Engineer: The target is a Legionella Dot/Icm T4SS effector: MFRQLYKLTALPHRNLFFARSVKTMTKNSGQLVRVNAIDHDGCFGLQHMEPSEIGKRHKPVIEYLNHQKENKKYAVDYVTSSSNRQSIRLDCLNSIYNQNNLAFPVAKVLAKSLGACFDPLLLADITANRKPGFTINCINQVAQEKKLNLLKSCVSNEIVDELLQKTHTEFTFSEDKINIIYPQMHRIALYHPQASIHFNVYDDLLKQVLVPLNHFYSSYPNLIPANVILNLYYFNTVNNDSPNHELNLPSLIHSIHGTGSIDSHYYHTVRKMGEIAKNEEGELSKYYMSQYITPELLQKDFNPKFPKETYF

The starting design is a 65-residue minibinder: DFKRFFSDEEIEELYELFKNGNYEKYLKKLTEYLKKARKTVSEEDYEELFDLFEDFLVKFIFFED

Predicted structure:
Amino acid sequence: MFRQLYKLTALPHRNLFFARSVKTMTKNSGQLVRVNAIDHDGCFGLQHMEPSEIGKRHKPVIEYLNHQKENKKYAVDYVTSSSNRQSIRLDCLNSIYNQNNLAFPVAKVLAKSLGACFDPLLLADITANRKPGFTINCINQVAQEKKLNLLKSCVSNEIVDELLQKTHTEFTFSEDKINIIYPQMHRIALYHPQASIHFNVYDDLLKQVLVPLNHFYSSYPNLIPANVILNLYYFNTVNNDSPNHELNLPSLIHSIHGTGSIDSHYYHTVRKMGEIAKNEEGELSKYYMSQYITPELLQKDFNPKFPKETYF
Amino acid sequence: DFKRFFSDEEIEELYELFKNGNYEKYLKKLTEYLKKARKTVSEEDYEELFDLFEDFLVKFIFFED
């Protein structure tokens, strides 16, 4: 018995020879991390809700999220915005058009209500080649200065719709959100390469978002980091026929287990997605990048015409 | 800039509202004038007027660089 124990203690370094390669090639274990990637319009963005009221107005879903946290024992919890409101102009104009709050102040207060971290990355940070959070800081300044309230009371929806049309022709995003979700998954995976990550997307658009996301990432799970599970939840508050305190709860549609490497250059990859979409349609494509993007196209030669510093 | 599209009285009213910090009335009047101009000026003149309005929003309301 002592000779076998002595033999085992004499060979502990054997496991170290493979520890690094095994950890980089396998799904991480130990701590669990949750990301709540939330939509705004039709989902968490209620009309006439002040951000401070989120605890009362969303009490059923907050309790659901807290029970999920306790049941899974997530060591780290995040909120990020998967809304199409990925720029200053898009958040402001859609807030006016839909008569609801800015998405990112609401997402920040939701994070506080859950005791979660807020991940501030927006697509506009990527397209403008700015640090994550630059765009949200600008949106917070607009909210603090109360200038948006002037527009809400003074400007007609016809004028706002004209502004939205111009903004959409100048800003690249996909209606299926694949280029919004991709960088968010890889950014969190970079921060937690040793953790198992549950990336939970909450959205009310089944045909326009959840179905295409499921199809795309199920077809290309190597675009999801191996330590990430992408969970797609349906959640809709606009067509709730109950009193406002009897909201629907999120319903899991599908889970996709990632098989890919963590992309430390996700800024570059996401900007390349936008270039591929533009080339396929001739003009800025905002529809379904899932129809044009493949892993092979993303791995091909870097386009030397694709600038690192673009618009803001 | 707006002088080409509005009467001298309308321009003076807008300048007085903005100078006095009455931005709510300023935006209401400007929006009203935009809606009227849509019906009365050429498409090209309306597009130019709308670009001036958008430039105002970007610089003053949206706080974009």
């Amino acid at each position: 018995m002592f000779r076998q124990l002595y033999k085992l203690t004499a060979l502990p370094h054997r496991n170290l020879f493979f520890a690094r390669s095994v950890k980089t090639m396998t799904k991480n274990s130990g701590q669990l991390v949750r990301v709540n990637a939330i939509d705004h319009d039709g989902c968490f963005g209620l009309q006439h809700m002040e951000p401070s009221e989120i605890g009362k107005r969303h009490k059923p879903v907050i309790e659901y999220l807290n029970h999920q946290k306790e049941n899974k024992k997530y060591a780290v919890d995040y909120v990020t915005s998967s809304s199409n409101r990925q720029s200053i102009r898009l958040d402001c104009l859609n807030s006016i058009y839909n008569q609801n709050n800015l998405a990112f102040p609401v997402a920040k207060v939701l994070a506080k209500s859950l005791g979660a971290c807020f991940d501030p990355l927006l697509l506009a940070d990527i397209t403008a080649n700015r640090k994550p959070g630059f765009t949200i800081n600008c949106i917070n300044q607009v909210a603090q200065e109360k200038k948006l309230n002037l527009l809400k009371s003074c400007v007609s929806n016809e004028i706002v719709d004209e502004l939205l049309q111009k903004t959409h022709t100048e800003f690249t995003f996909s209606e299926d959100k694949i280029n919004i979700i991709y960088p968010q998954m890889h950014r969190i995976a970079l921060y937690h390469p040793q953790a198992s990550i549950h990336f939970n997307v909450y959205d009310d658009l089944l045909k326009q978002v959840l179905v295409p996301l499921n199809h795309f990432y199920s077809s290309y799970p190597n675009l999801i980091p191996a330590n990430v599970i992408l969970n797609l939840y349906y959640f809709n508050t606009v067509n709730n026929d109950s009193p406002n305190h009897e909201l629907n709860l999120p319903s899991l549609i599908h889970s996709i287990h990632g098989t890919g490497s963590i992309d430390s250059h996700y800024y570059h990859t996401v900007r390349k997605m936008g270039e591929i979409a533009k080339n396929e349609e001739g003009e800025l494509s905002k529809y379904y990048m899932s129809q044009y993007i493949t892993p092979e196209l993303l791995q091909k030669d870097f386009n030397p015409k694709f600038p690192k510093e673009t618009y803001f | 800039d707006f002088k080409r599209f509005f009467s001298d009285e309308e321009i003076e009213e807008l300048y007085e509202l903005f100078k006095n910090g009455n931005y709510e009335k300023y935006l209401k009047k400007l929006t009203e004038y935009l809606k009227k101009a849509r019906k009365t000026v050429s498409e090209e003149d309306y597009e130019e007027l709308f670009d001036l309005f958008e430039d105002f929003l970007v610089k003053f309301i949206f706080f974009e660089d």

How does it sit?

Analyst: Every structure and outcome here is computed, with effects judged by a prediction model's score for the interface and nothing measured in a lab. On binder helix 2, L27 and L34 rest on a hydrophobic target patch spanning L150, L151, C154 and I159. Helix 3 adds F50, F53, L57 and I61, extending the cover to target L163. Binder R38, D51 and E54 form salt bridges with nearby target charges.

Engineer: What does the first trial, L27->E + T31->V + Y46->H + F62->Y, do?

Analyst: L27 lies against target L150, L151 and C154, T31 grazes the region around S156, Y46 hydrogen-bonds to E162, and F62 meets C92. The modelled interface deteriorates sharply, leaving no reliable pose. A carboxylate among leucines is a plausible cause, though no replacement is isolated.

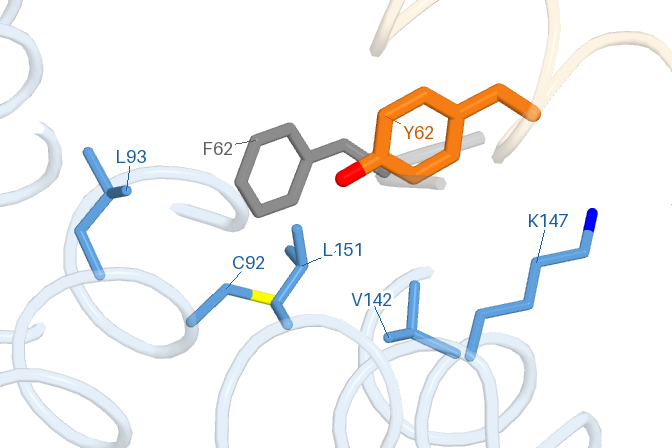
F62->Y overlaid on the earlier pose near target C92 and L93, with the old side chain gray, the new one orange and target residues blue. In every panel, a dashed line is a polar contact in that particular model; the text goes by what most predictions agree on, which may be fewer bonds.

Engineer: And L27->K + L57->F?

Analyst: Both leucines touch target L151. This variant is inferior by the score and cannot be placed confidently. The patch may resist lysine's charge, phenylalanine's bulk, or both.

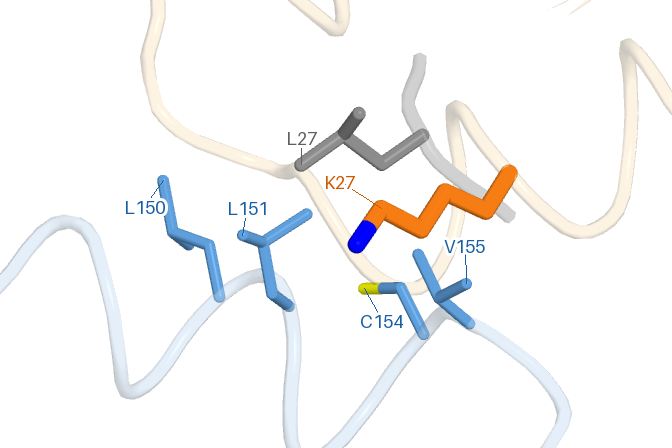
L27->K overlaid near target L150, L151 and C154.

Engineer: What about K28->Y + R38->I + L57->Y + I61->F?

Analyst: K28 touches target C154, R38 pairs with E162, and L57 and I61 share L151. The modelled interface deteriorates greatly, and its arrangement is uncertain. Isoleucine cannot keep the salt bridge, and two rings may crowd L151.

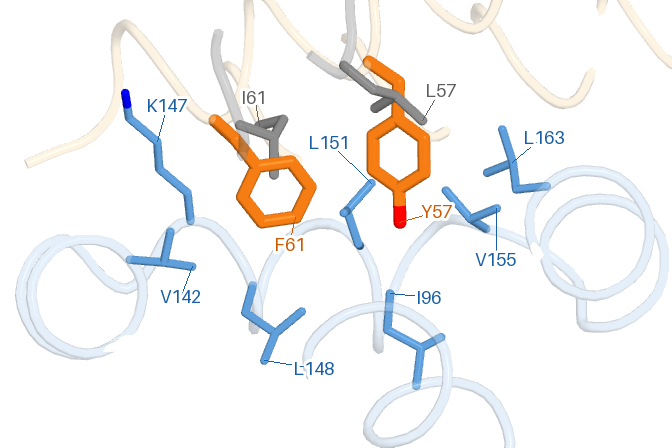
I61->F + L57->Y overlaid near target L148 and L151.

Engineer: How does E24->Q + R38->K + F53->I + F62->K fare?

Analyst: E24 contacts target L150 and C154, R38 bridges to E162, F53 covers I159, and F62 meets C92. By the score, the result is inferior. With no dependable pose, I can only suspect that losing two aromatic rings costs hydrophobic packing.

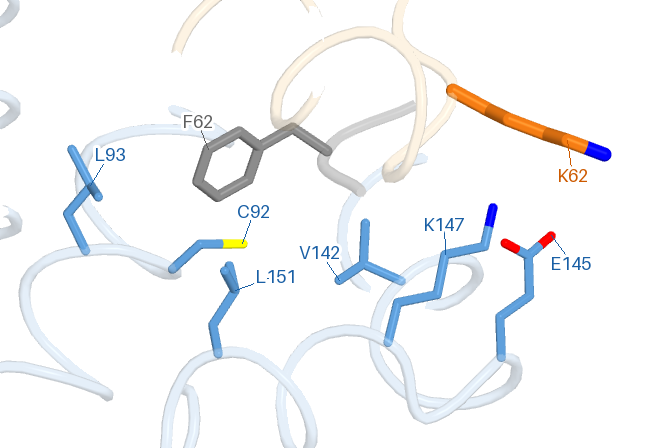
F62->K overlaid near target C92 and K147.

Engineer: What happens with F62->V + E64->A?

Analyst: F62 rests on target C92, while E64, in the binder's tail, has no steady partner. The modelled interface is essentially unchanged, so the start remains the running best. V62 brushes target I88 and C138, and A64 brushes K147. Binder I61 now reaches C92, perhaps compensating for the missing ring.

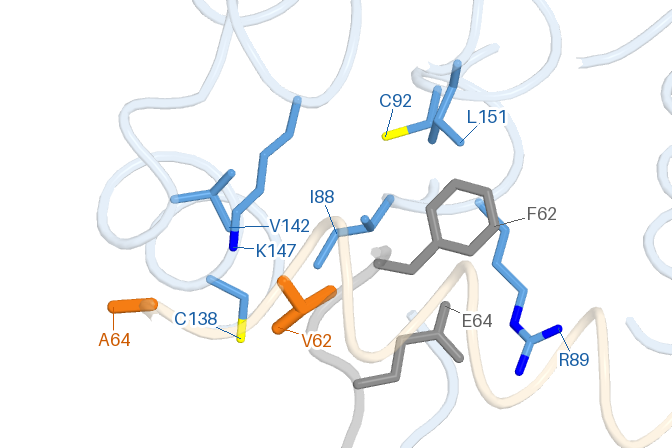
F62->V + E64->A beside target I88, C92, C138 and K147.

Engineer: And E24->F + L27->Y?

Analyst: Both original residues lean on target L150 and C154. The pair is far inferior by the score, with no trustworthy placement. Burying tyrosine's hydroxyl could be costly, or the ring at 24 may fit poorly.

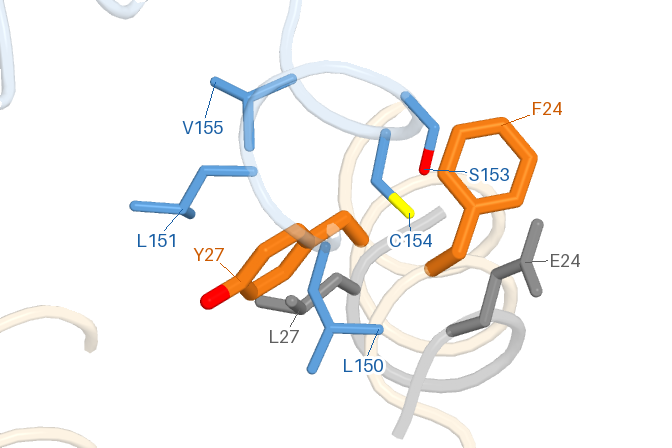
E24->F + L27->Y overlaid near target L150, L151 and C154.

Engineer: What comes of T31->Q + L34->Q + F50->D + D51->N?

Analyst: T31 skims target C154 through S156, L34 and F50 share I159, F50 also covers L163, and D51 pairs with K166. The modelled interface deteriorates severely. No clear pose emerges, probably because polar groups replace hydrophobic cover and a salt bridge is removed.

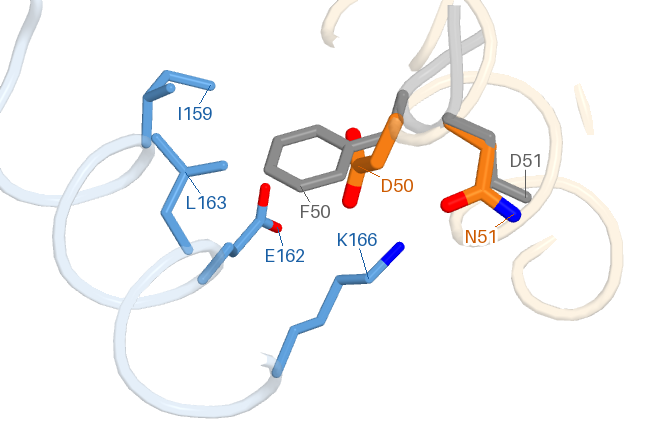
F50->D + D51->N overlaid near target E162, L163 and K166.

Engineer: How about T31->D + D65->Q?

Analyst: T31 makes only glancing contact around the target's V155 and S156 loop, and terminal D65 has no lasting contact. The modelled interface improves greatly, making this the running best. D31 sits against that loop and hydrogen-bonds to both the side chain and backbone of S156, while Q65 merely grazes target K147. Aspartate is a good acceptor for such donors, so it likely matters more, although the replacements are not separated.

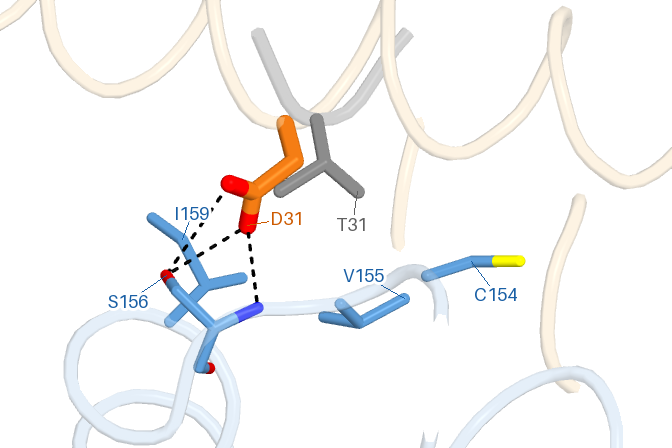
T31->D beside target V155 and S156.

Engineer: From there, what does I11->A + E47->S + F50->L + F62->Y do?

Analyst: Neither I11, on helix 1, nor E47 steadily touches the target. F50 lies on target E162 and L163, and F62 on I88, C92 and I139. The combination is superior by the score, and all four replacements carry forward. A11 stays out of contact, S47 hydrogen-bonds to target K166, and L50 fits against L163 and K166. Y62 hydrogen-bonds to target D91 and, backbone to backbone, to N140. These bonds may outweigh binder E54's lost bridge to K166. F62->Y also appears in the first trial, so a losing group need not condemn each member.

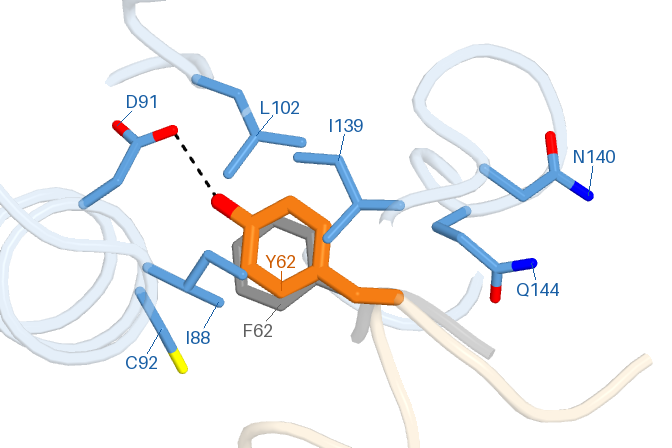
F62->Y near target D91, I139 and N140, with the old binder laid onto the new pose.

Engineer: What about Y46->S + Y62->E + F63->L + E64->R?

Analyst: Y46 bonds to target E162, Y62 to D91, and E64 to K147 through a backbone hydrogen bond, while F63 covers C138 and I139. Here the modelled interface deteriorates markedly. The pose shifts, S46 loses contact, and the other new residues only skim the target. Removing three aromatics probably loosens both ends of helix 3.

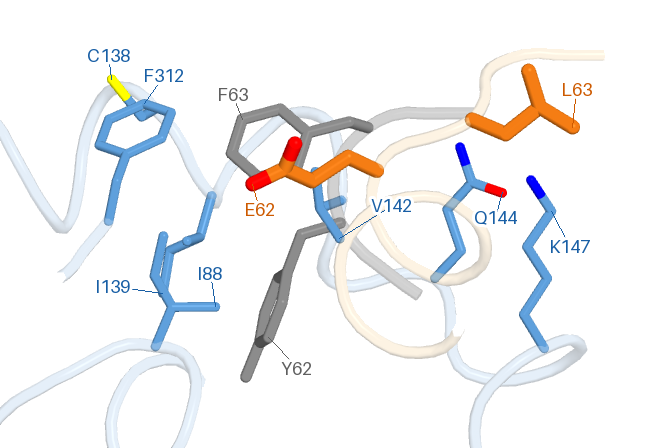
Y62->E + F63->L with target I139, Q144 and F312.

Engineer: And L50->M + F53->I + V58->A + E64->Q?

Analyst: L50 meets target L163 and K166, F53 spans V155, I159 and L163, V58 touches I88 and R89, and E64 bonds to K147. This trial is far inferior by the score and yields no convincing pose. Smaller side chains at 53 and 58 may leave gaps.

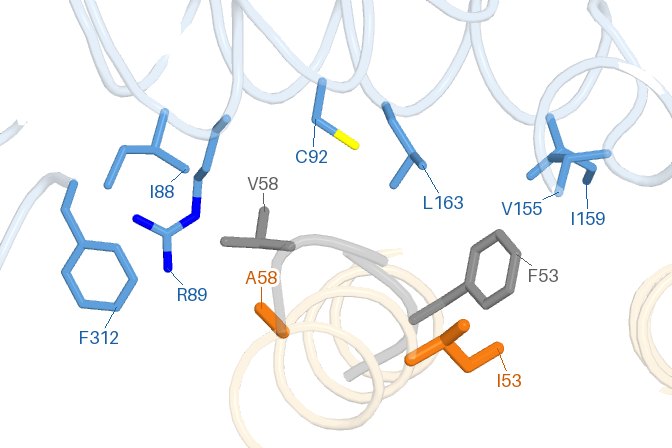
V58->A + F53->I overlaid near target I88, R89, I159 and L163.

Engineer: How does E24->F + L34->N + L50->E + L57->A turn out?

Analyst: E24 touches target C154, and the leucines cover I159, L163 and L151 respectively. The modelled interface deteriorates steeply, with placement unresolved. Stripping three leucines from the hydrophobic face is the likeliest explanation.

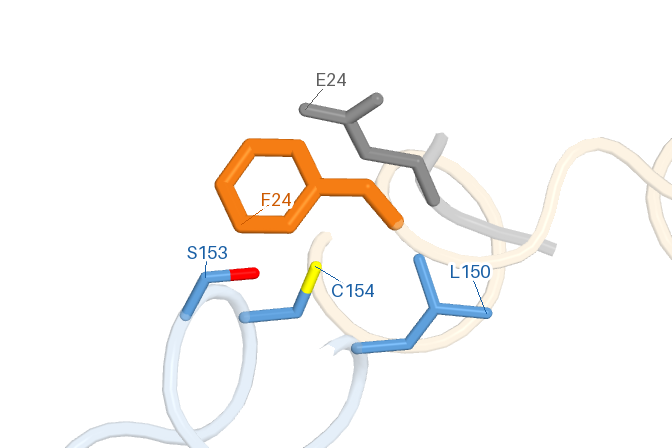
E24->F overlaid near target L150, S153 and C154.

Engineer: What does Y46->W + L50->M give?

Analyst: Y46 hydrogen-bonds to target E162, and L50 contacts L163 and K166. The score is about level, so neither replacement is kept. W46 preserves the bond and reaches target I159, while M50 still covers L163, suggesting that similar chemistry does similar work.

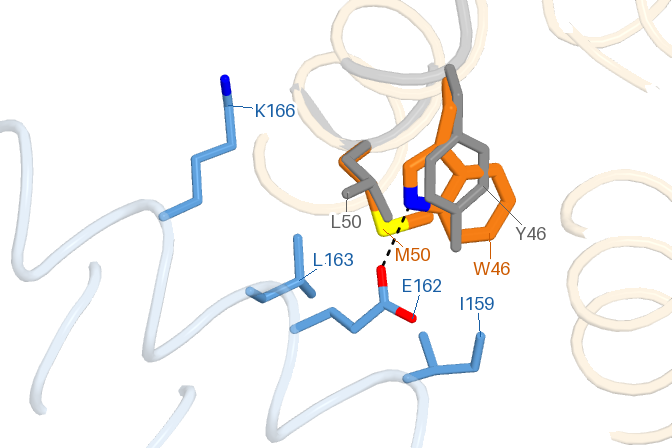
L50->M + Y46->W beside target I159, E162 and L163.

Engineer: And L27->F + E54->A?

Analyst: L27 sits on target L150, L151 and C154, while E54 pairs with R89 and hydrogen-bonds to T167. The modelled interface improves, and both replacements stay. F27 covers L150 and L151, and A54 still touches R89, which now pairs with binder D51. Binder Y23 gains target L150 and V58 gains C92, though Y62 loses its bond to D91. A wholly nonpolar ring may suit the leucine patch, with D51 taking over E54's role, but neither replacement is tested alone.

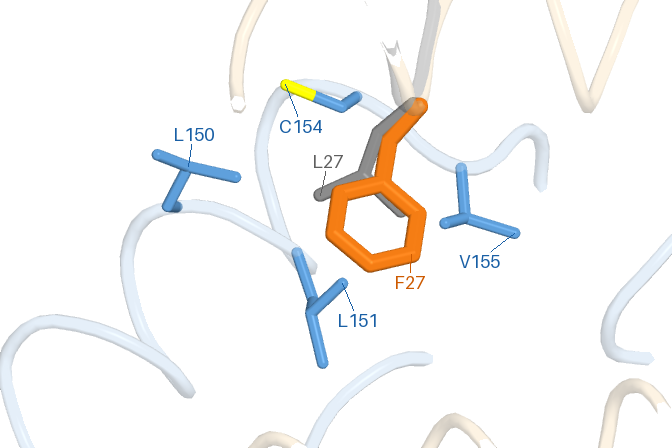
L27->F beside target L150 and L151.

Engineer: Which design is best overall?

Analyst: That one, carrying I11->A + L27->F + T31->D + E47->S + F50->L + E54->A + F62->Y + D65->Q. It is far superior to the start by the score, with a confidently predicted interface: DFKRFFSDEEAEELYELFKNGNYEKYFKKLDEYLKKARKTVSEEDYSELLDLFADFLVKFIYFEQ

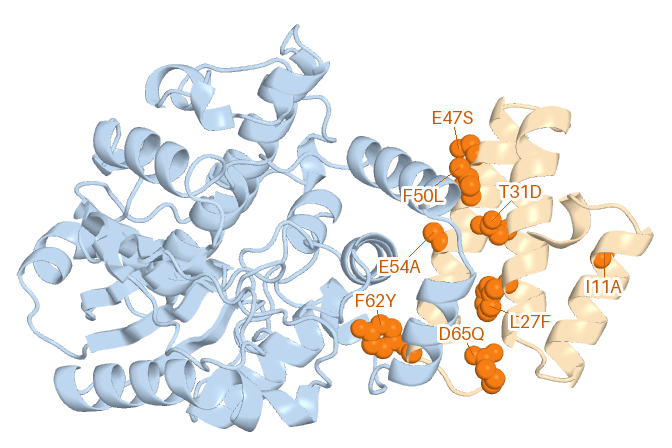
The whole final complex, with the target pale blue, the binder pale orange and side chains differing from the start as orange spheres.

Engineer: What does this target want from a binder?

Analyst: The predictions favor a continuous hydrophobic face: binder F27, L57 and I61 around target L151, L34, L50 and F53 along I159 and L163, and V58 and Y62 near C92. Around it, they favor matched polar partners: aspartate at 31 for target S156, basic residues at 35 and 38 for E158 and E162, and acids at 51 and 55 for R89. An aromatic hydrogen-bond donor at 46 suits target E162, and serine at 47 suits K166.

They disfavor combinations that put charged or polar groups at 27, 34 or 50, shrink F53, resize L57, or remove several aromatics together. Because every trial combines replacements, these preferences for individual positions remain inferences.